The target is an ArsR/SmtB family transcription factor from Granulicatella.

Target sequence: MNQKQSQNDQMQKETIFQESELWLQMSQLFKVFGDVTRLKIIALLYEKQEMTVEEIVSFMEMEQSAISHQLRKLKSNRIVKSRKVGKYVWYSLDDSHVLSLYRMALEHSKENFKK

Starting nanobody, numbered sequentially rather than by an antibody scheme: EVQLQASGGGLVQAGGSLRLSCAASRSISSISRVGWYRQAPGKQRELVASIFNDDHKFYPDSVKGRFAISRDNAENTVYLQMNSLKPEDTAVYYCNTVQGFGNDFWGQGTQVTVSS

Here is the predicted structure of the unmutated complex.
Amino acid sequence: MNQKQSQNDQMQKETIFQESELWLQMSQLFKVFGDVTRLKIIALLYEKQEMTVEEIVSFMEMEQSAISHQLRKLKSNRIVKSRKVGKYVWYSLDDSHVLSLYRMALEHSKENFKK
Amino acid sequence: EVQLQASGGGLVQAGGSLRLSCAASRSISSISRVGWYRQAPGKQRELVASIFNDDHKFYPDSVKGRFAISRDNAENTVYLQMNSLKPEDTAVYYCNTVQGFGNDFWGQGTQVTVSS
């Protein structure tokens, strides 16, 4: 009994239950991803690469204040990044991990609708 | 990367029209977005039109209804048709593919001067 528990304790430092803050961060990432409006914004930036806030508003056909709110939430969770150039704020997906996460979720979801 | 060259500027009277051309060094069908920008003396560069690879177009209110952006994939060229020109449209006009993240290739612009 103690041998198995000692080996499992050693393995758990390198397995699923690493750092408690990592789990909280990952949970928050998925919660922010799991919104239809935010997914549409992510899809748009996936396809178009980078856009100004006004361009995103044009595509989404929503109020600018609502889009700005969603973009701030995405940015604070490192799903998108922004840069101000002159009077414009530009957005893009934050890194390649976000691109991959979106792509895999899309591909998985499409399989559910093939029938 | 792709190089973009703006041309077609000139002197025109108020109320007149002018068409600008943005020629690409390679296929524009692989470019997700092309934007037209302008910069008047003492002012910040501003976006006046953009066109995406799915032909969606964006115009700020200052030019909406007067400017039209279009693309010709066979000629690797994006056009900006400017109608009902005003003296306030006087600026150097540029085209570019990427504006926010790490792209500073503005190239030579083309001067548009609208006389009253």
């Amino acid at each position: 009994m103690n041998q198995k528990q000692s080996q499992n304790d050693q393995m758990q430092k390198e397995t699923i239950f690493q750092e408690s803050e990592l789990w909280l961060q990952m949970s928050q990432l998925f919660k922010v991803f799991g919104d239809v409006t935010r997914l549409k914004i992510i899809a748009l930036l996936y396809e178009k690469q980078e856009m100004t806030v006004e361009e995103i508003v044009s595509f989404m056909e929503m109020e600018q204040s609502a889009i700005s709110h969603q973009l701030r939430k995405l940015k604070s969770n490192r799903i998108v990044k922004s840069r101000k150039v002159g009077k414009y704020v530009w957005y893009s997906l934050d890194d390649s991990h976000v691109l991959s996460l979106y792509r895999m979720a899309l591909e998985h979801s499409k399989e559910n609708f093939k029938k | 990367e792709v190089q973009l060259q703006a041309s077609g500027g000139g002197l025109v009277q108020a109320g007149g029209s002018l068409r600008l051309s943005c020629a690409a060094s390679r296929s524009i069908s692989s470019i997700s977005r092309v934007g037209w920008y302008r910069q008047a003396p003492g002012k910040q560069r501003e976006l006046v039109a953009s066109i995406f690879n799915d032909d969606h177009k964006f115009y700020p209110d200052s030019v909406k209804g007067r400017f039209a952006i279009s693309r010709d994939n066979a000629e690797n060229t994006v056009y900006l048709q400017m109608n009902s020109l005003k003296p306030e449209d006087t600026a150097v006009y540029y085209c570019n593919t990427v504006q926010g993240f790490g792209n500073d290739f503005w190239g030579q612009g083309t001067q548009v001067t609208v006389s009253s």

All structures and outcomes here are computed predictions, not laboratory measurements.

The first variant makes two swaps in the binder, p.Phe52Trp and p.Gly100Pro. Phe52 in CDR2 rests against target Lys48, Met51, Glu55 and Phe59, while the backbone of Gly100 in CDR3 hydrogen-bonds to target Glu50 and Arg83. The variant is predicted to bind about as tightly as the starting design, which is kept. Trp52 has the same partners, but Pro100, lacking a backbone NH, makes no steady contact. A gain and a loss could be cancelling.

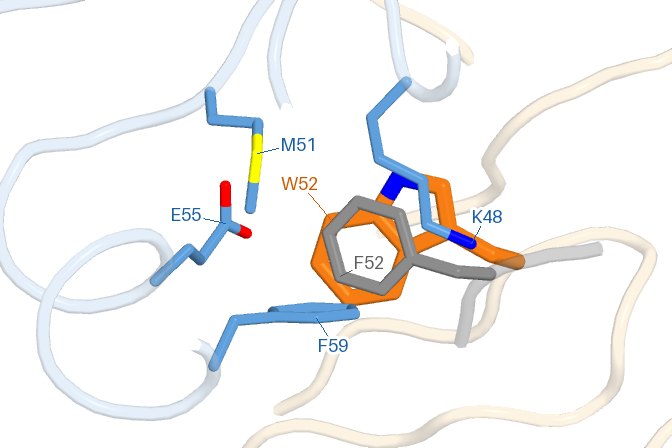
The p.Phe52Trp swap, old side chain gray and new orange, with target Lys48, Met51, Glu55 and Phe59 in blue. The close-ups each come from a single predicted structure, whose polar contacts are dashed; a bond that most other predictions lack is treated as absent in the text.

Next come p.Ser50Val and p.Phe58Trp in CDR2. Ser50 hydrogen-bonds to target Glu55, and Phe58 lies against target Glu54 and Glu55. With these swaps, the binder is expected to bind far less avidly. No reliable pose emerges, but the lost hydroxyl or the larger ring could be responsible.

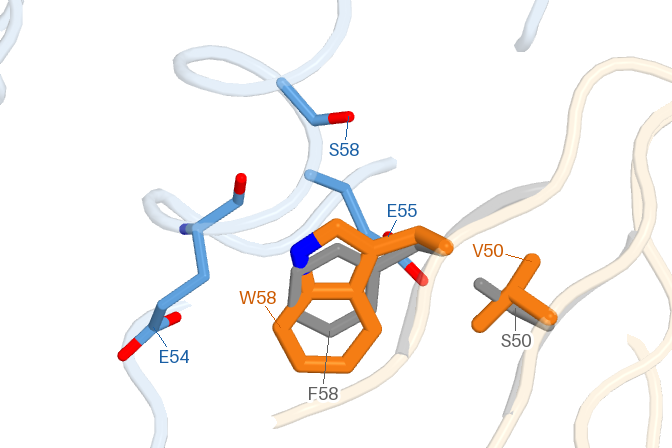
The p.Phe58Trp and p.Ser50Val swaps, overlaid on the earlier pose, with target Glu54, Glu55 and Ser58.

The swaps p.Asn53Asp and p.Val98Ala alter a CDR2 asparagine bonded to target Lys48 and a CDR3 valine touching target Glu50. If both are introduced, predicted binding weakens. The binder's placement becomes uncertain, so contacts cannot explain the loss.

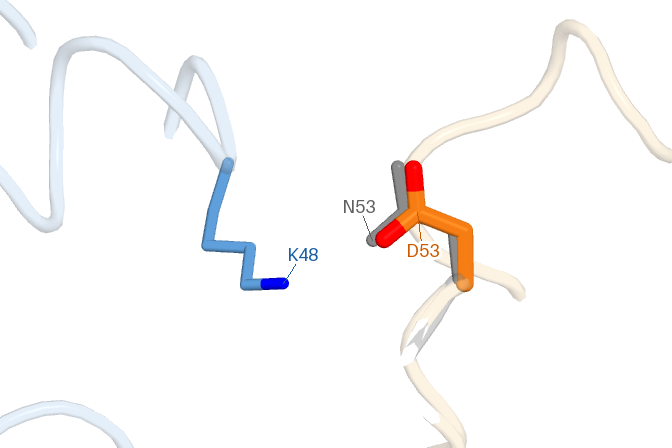
The p.Asn53Asp swap, overlaid on the earlier pose, with target Lys48.

In CDR2, p.His56Asp replaces a histidine that hydrogen-bonds to target Ser58 and touches Phe59 beside it. This swap greatly helps predicted binding and gives the best design so far. Asp56 gives up target Ser58, keeps Phe59 and forms a salt bridge with Lys48. A second carboxylate at this lysine, alongside binder Asp54, probably explains the gain.

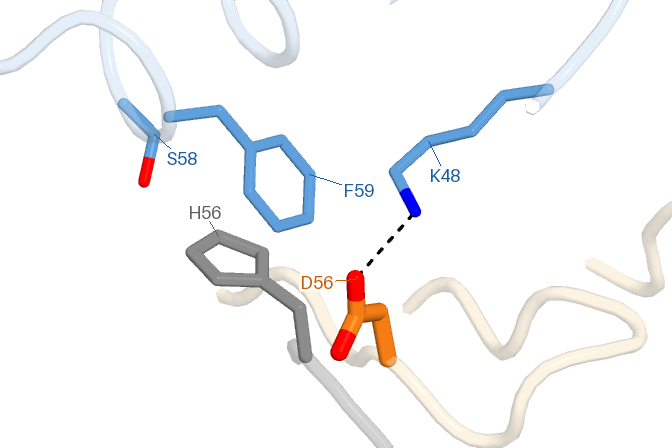
The p.His56Asp swap with target Lys48, Ser58 and Phe59.

On that background, p.Phe58Leu removes a ring lying across target Glu54, Glu55 and Ser58. Taken alone, it is predicted to make binding far weaker. The complex is not reliably modelled; perhaps branched leucine cannot cover this helix as a flat ring does.

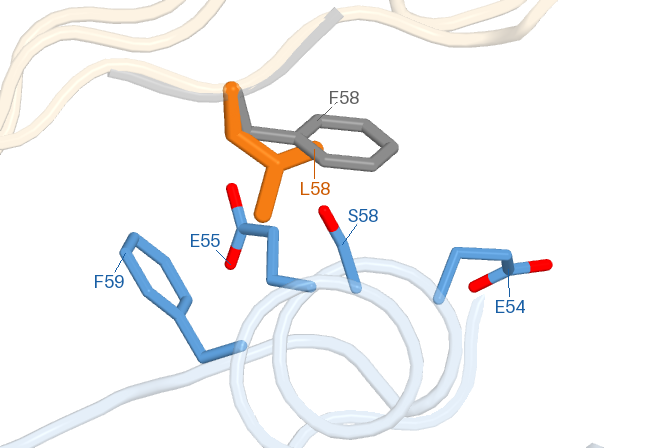
The p.Phe58Leu swap, overlaid on the earlier pose, with target Glu54, Glu55, Ser58 and Phe59.

The swap p.Asp54Leu changes the other CDR2 aspartate paired with target Lys48. With it, the binder is expected to bind much less avidly. Its new contacts are uncertain, but leucine cannot form a salt bridge, suggesting that Asp56 alone is not enough.

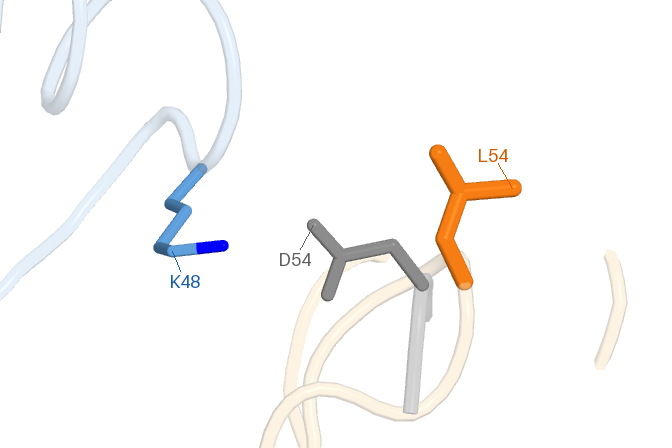
The p.Asp54Leu swap with target Lys48.

Another variant combines p.Ser50Thr, at the hydrogen bond to target Glu55, with p.Phe58Met, at the ring covering the same helix. If these are introduced, predicted binding falls sharply. There is no dependable pose. Threonine keeps a hydroxyl, so the lost ring is the likelier cause, though it is not isolated.

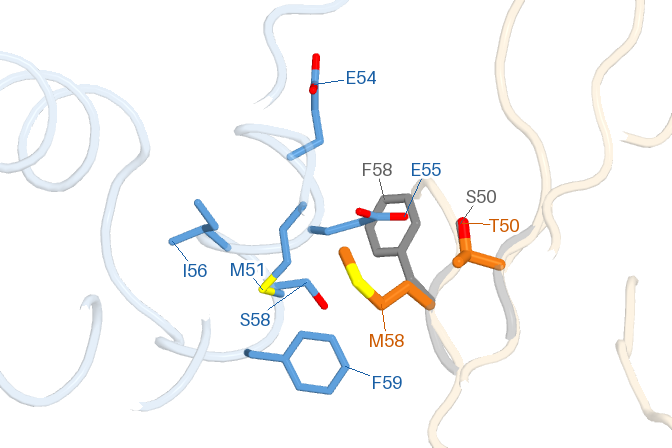
The p.Phe58Met and p.Ser50Thr swaps, overlaid on the earlier pose, near target Glu54, Glu55 and Ser58.

In CDR1, p.Arg33Ser shortens an arginine that pairs with target Glu55 and leans on target Trp90. For this binder, the swap severely hinders predicted binding. No trustworthy complex results, plausibly because serine has neither the charge nor the reach for those contacts.

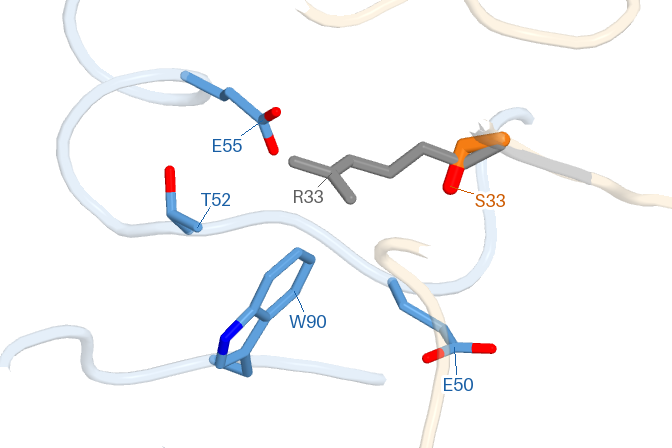
The p.Arg33Ser swap, overlaid on the earlier pose, near target Glu55 and Trp90.

Now p.Phe52Trp is paired with p.Gly100Ala. Phe52 still meets target Lys48, Met51, Glu55 and Phe59, while Gly100 has no steady contact in the Asp56 design. The variant is predicted to bind more tightly than the best design so far, and both swaps are carried forward. Trp52 keeps those partners, the Ala100 backbone bonds to target Glu50 and Arg83, and framework Glu46 regains a salt bridge with target Lys87. A broader ring, a steadier loop or both may help.

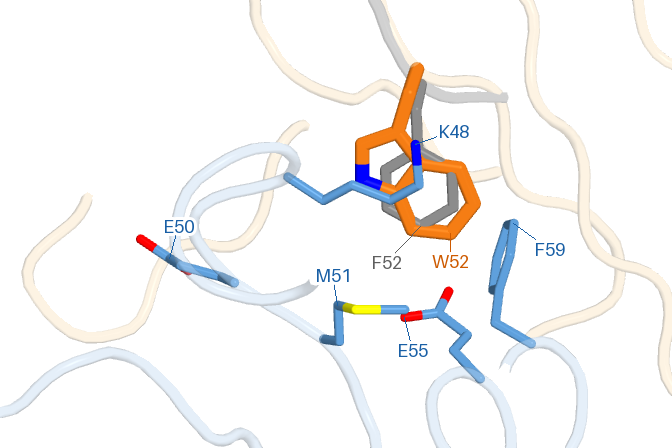
The p.Phe52Trp swap near target Lys48, Met51, Glu55 and Phe59.

Consider p.Ser32Glu with p.Phe58Arg. Ser32 in CDR1 only grazes target Gln49, while Phe58 covers target Glu54, Glu55 and Ser58. With this pair, the binder is expected to bind far less avidly. Its position is unresolved, but the result fits a need for Phe58, even beside acidic residues that might attract arginine.

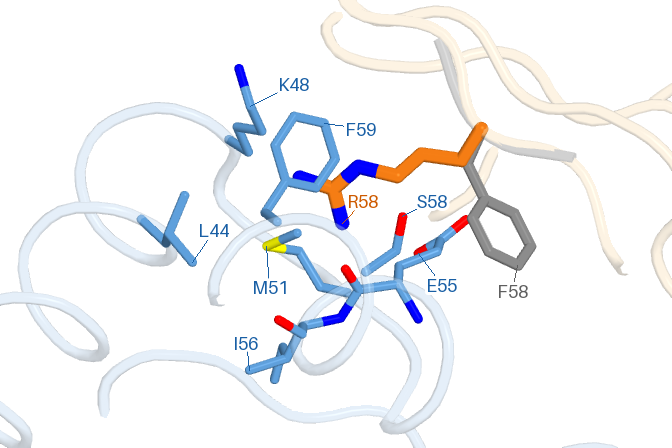
The p.Phe58Arg swap, overlaid on the earlier pose, near target Glu55, Ser58 and Phe59.

The swaps p.Ser32Asn and p.Ser50Thr change the serines that brush target Gln49 and bond to target Glu55. If both are introduced, predicted binding improves, giving a new best design so far. Asn32 hydrogen-bonds to the target's Lys48 backbone and rests on its Gln49. Thr50 keeps the Glu55 bond, and binder Arg33 gains one to the target's Glu50 backbone. Better CDR1 anchoring is plausible, although neither swap is tested alone.

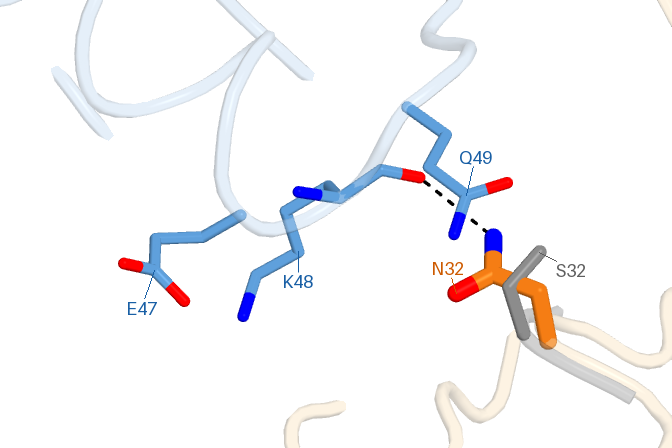
The p.Ser32Asn swap with target Glu47, Lys48 and Gln49.

Next, p.Trp52Met and p.Ala100Arg alter the ring on the target's Met51 and Phe59 patch and the alanine bonded to its Glu50 and Arg83. Together they strongly hinder predicted binding. No clear pose is found; lost aromatic packing or a bulky cation near target Arg83 could be to blame.

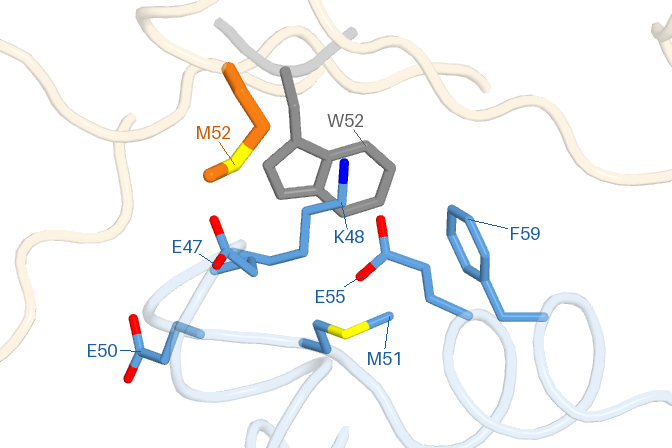
The p.Trp52Met swap near target Lys48, Met51, Glu55 and Phe59.

The swap p.Asp56Leu replaces the aspartate contacting target Lys48 and Phe59. This variant is predicted to bind far less tightly than the best design so far. Leu56 still touches Phe59 but loses Lys48, which suggests that charge pairing matters more here than hydrophobic contact.

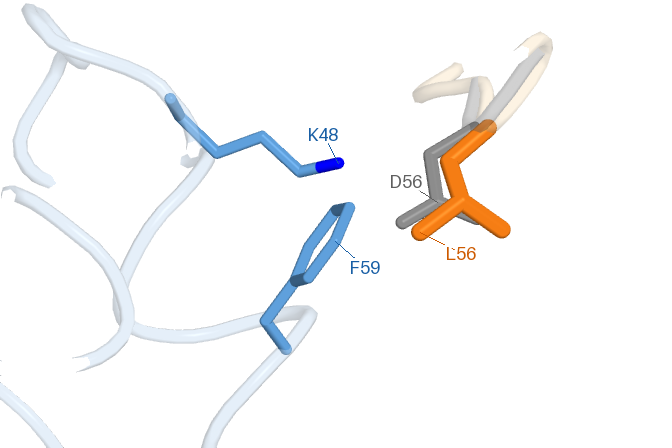
The p.Asp56Leu swap with target Lys48 and Phe59.

In p.Asn32Asp with p.Phe101His, the old asparagine bonds to the target's Lys48 backbone, and the old CDR3 ring lies along its Lys81 and Arg83. With these swaps, the binder is expected to bind much less avidly. Its contacts are unclear, but aspartate lacks asparagine's side-chain hydrogen-bond donor, and histidine offers less nonpolar surface.

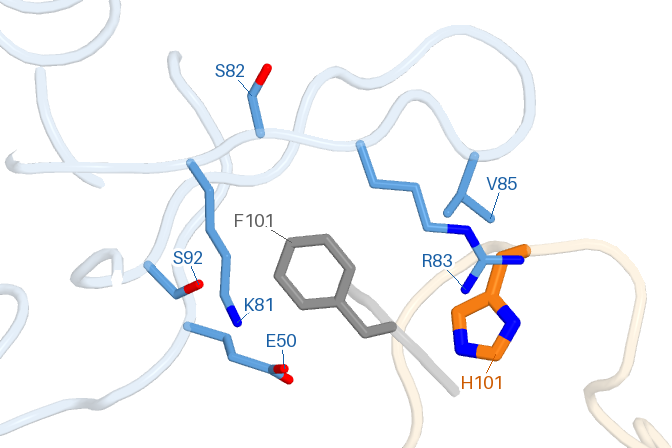
The p.Phe101His swap, overlaid on the earlier pose, near target Lys81 and Arg83.

The pair p.Arg33Tyr and p.Phe101Asn changes that same ring and the arginine contacting target Glu50, Glu55 and Trp90. If it is introduced, predicted binding weakens greatly. The binder cannot be placed reliably, and losing either the salt bridge or the ring could account for this.

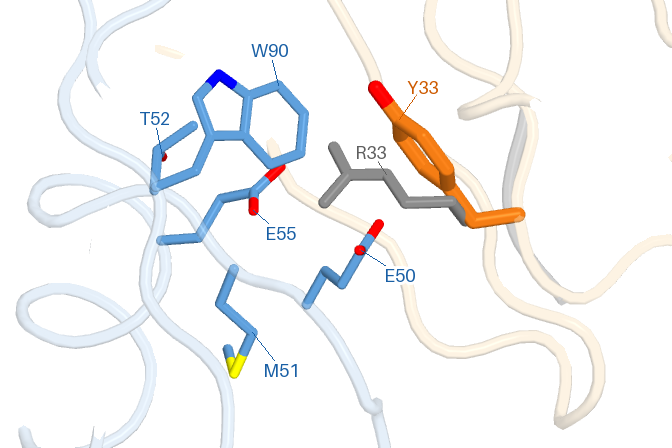
The p.Arg33Tyr swap, overlaid on the earlier pose, near target Glu50, Glu55 and Trp90.

By itself, p.Arg33Glu reverses the charge facing target Glu50 and Glu55. It severely hinders predicted binding. No convincing pose remains, probably because repulsion replaces attraction.

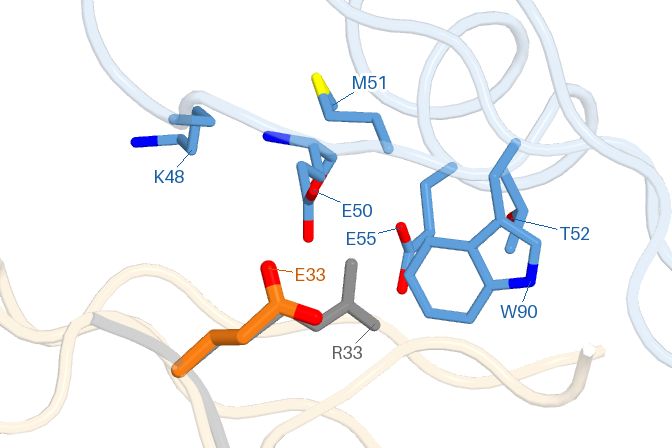
The p.Arg33Glu swap, overlaid on the earlier pose, near target Glu50, Glu55 and Trp90.

The swaps p.Trp52Phe and p.Phe101Arg alter the rings at the target's Met51 patch and at its Lys81 and Arg83. The variant is predicted to bind far less tightly than the best design so far. Phe52 lacks tryptophan's contact with target Glu55, and Arg101 sits close to target Lys81. Repulsion between these positive charges likely contributes, though the smaller ring may too.

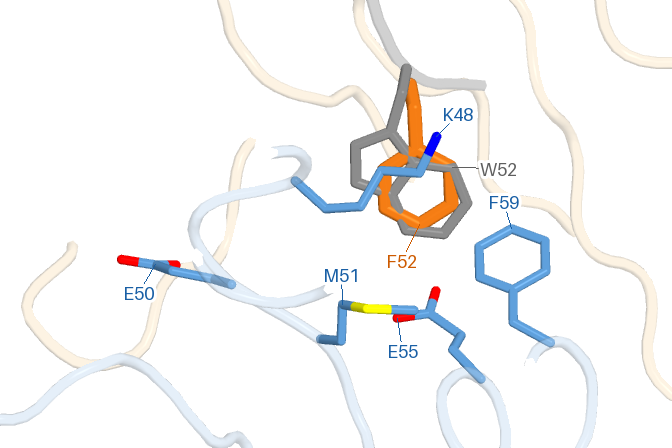
The p.Trp52Phe swap near target Lys48, Met51, Glu55 and Phe59.

Take p.Arg33Asn with p.Gly102Lys. Arg33 pairs with target Glu55, and the backbone of Gly102 in CDR3 bonds to target Arg83. With both swaps, the binder is expected to bind far less avidly. The pose is uncertain; the missing salt bridge and a new positive charge near Arg83 are both possible causes.

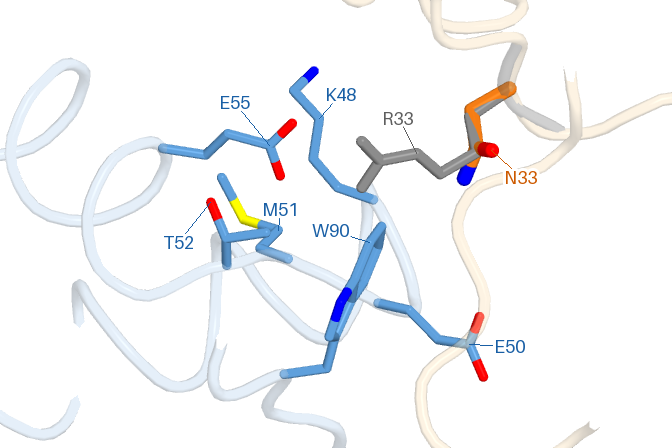
The p.Arg33Asn swap, overlaid on the earlier pose, near target Glu50, Glu55 and Trp90.

The swap p.Asn32Lys replaces the asparagine contacting the target's Lys48 backbone and Gln49. If it is introduced, predicted binding stays about the same, so Asn32 remains. Lys32 bonds to the target's Glu47 backbone and lies against its Lys48 and Gln49, so one donor apparently substitutes for another.

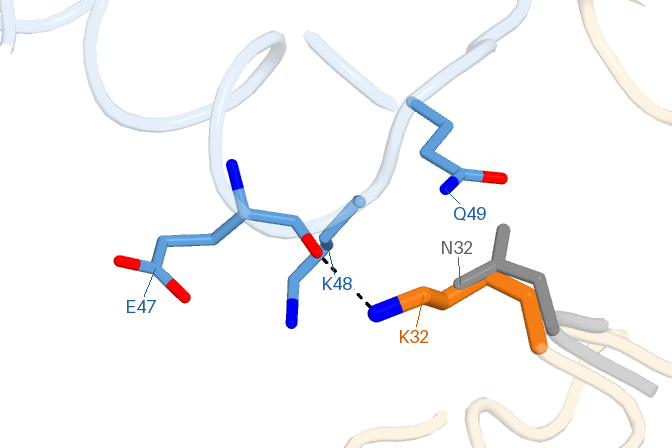
The p.Asn32Lys swap with target Glu47, Lys48 and Gln49.

The best design overall carries p.Ser32Asn, p.Ser50Thr, p.Phe52Trp, p.His56Asp and p.Gly100Ala. Its interface is confidently modelled, and it is predicted to bind far better than the start.

Final sequence: EVQLQASGGGLVQAGGSLRLSCAASRSISSINRVGWYRQAPGKQRELVATIWNDDDKFYPDSVKGRFAISRDNAENTVYLQMNSLKPEDTAVYYCNTVQAFGNDFWGQGTQVTVSS

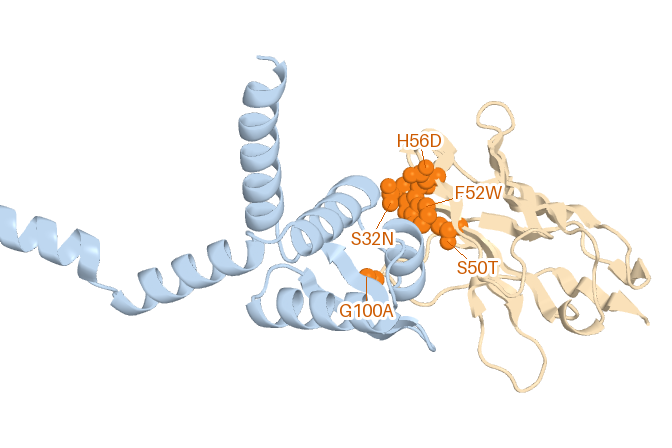
The final complex, target pale blue and binder pale orange, with changed side chains as orange spheres.

The predictions favor a binder that matches the target's charges locally: aspartates at 54 and 56 for target Lys48, and arginine at 33 for target Glu55 and Trp90. They also favor aromatic packing, with Phe58 on the helix bearing target Glu55, tryptophan or perhaps phenylalanine at 52 against target Met51 and Phe59, and Phe101 along target Lys81 and Arg83. A hydrogen-bond donor at 32, a small hydroxyl side chain at 50 and alanine at 100 complete the pattern, although the evidence for 50, 52, 100 and 101 comes only from paired swaps. The predictions argue against replacing Arg33 or Phe58, putting leucine in place of either aspartate and, more tentatively, adding positive charge to CDR3 near target Lys81 and Arg83.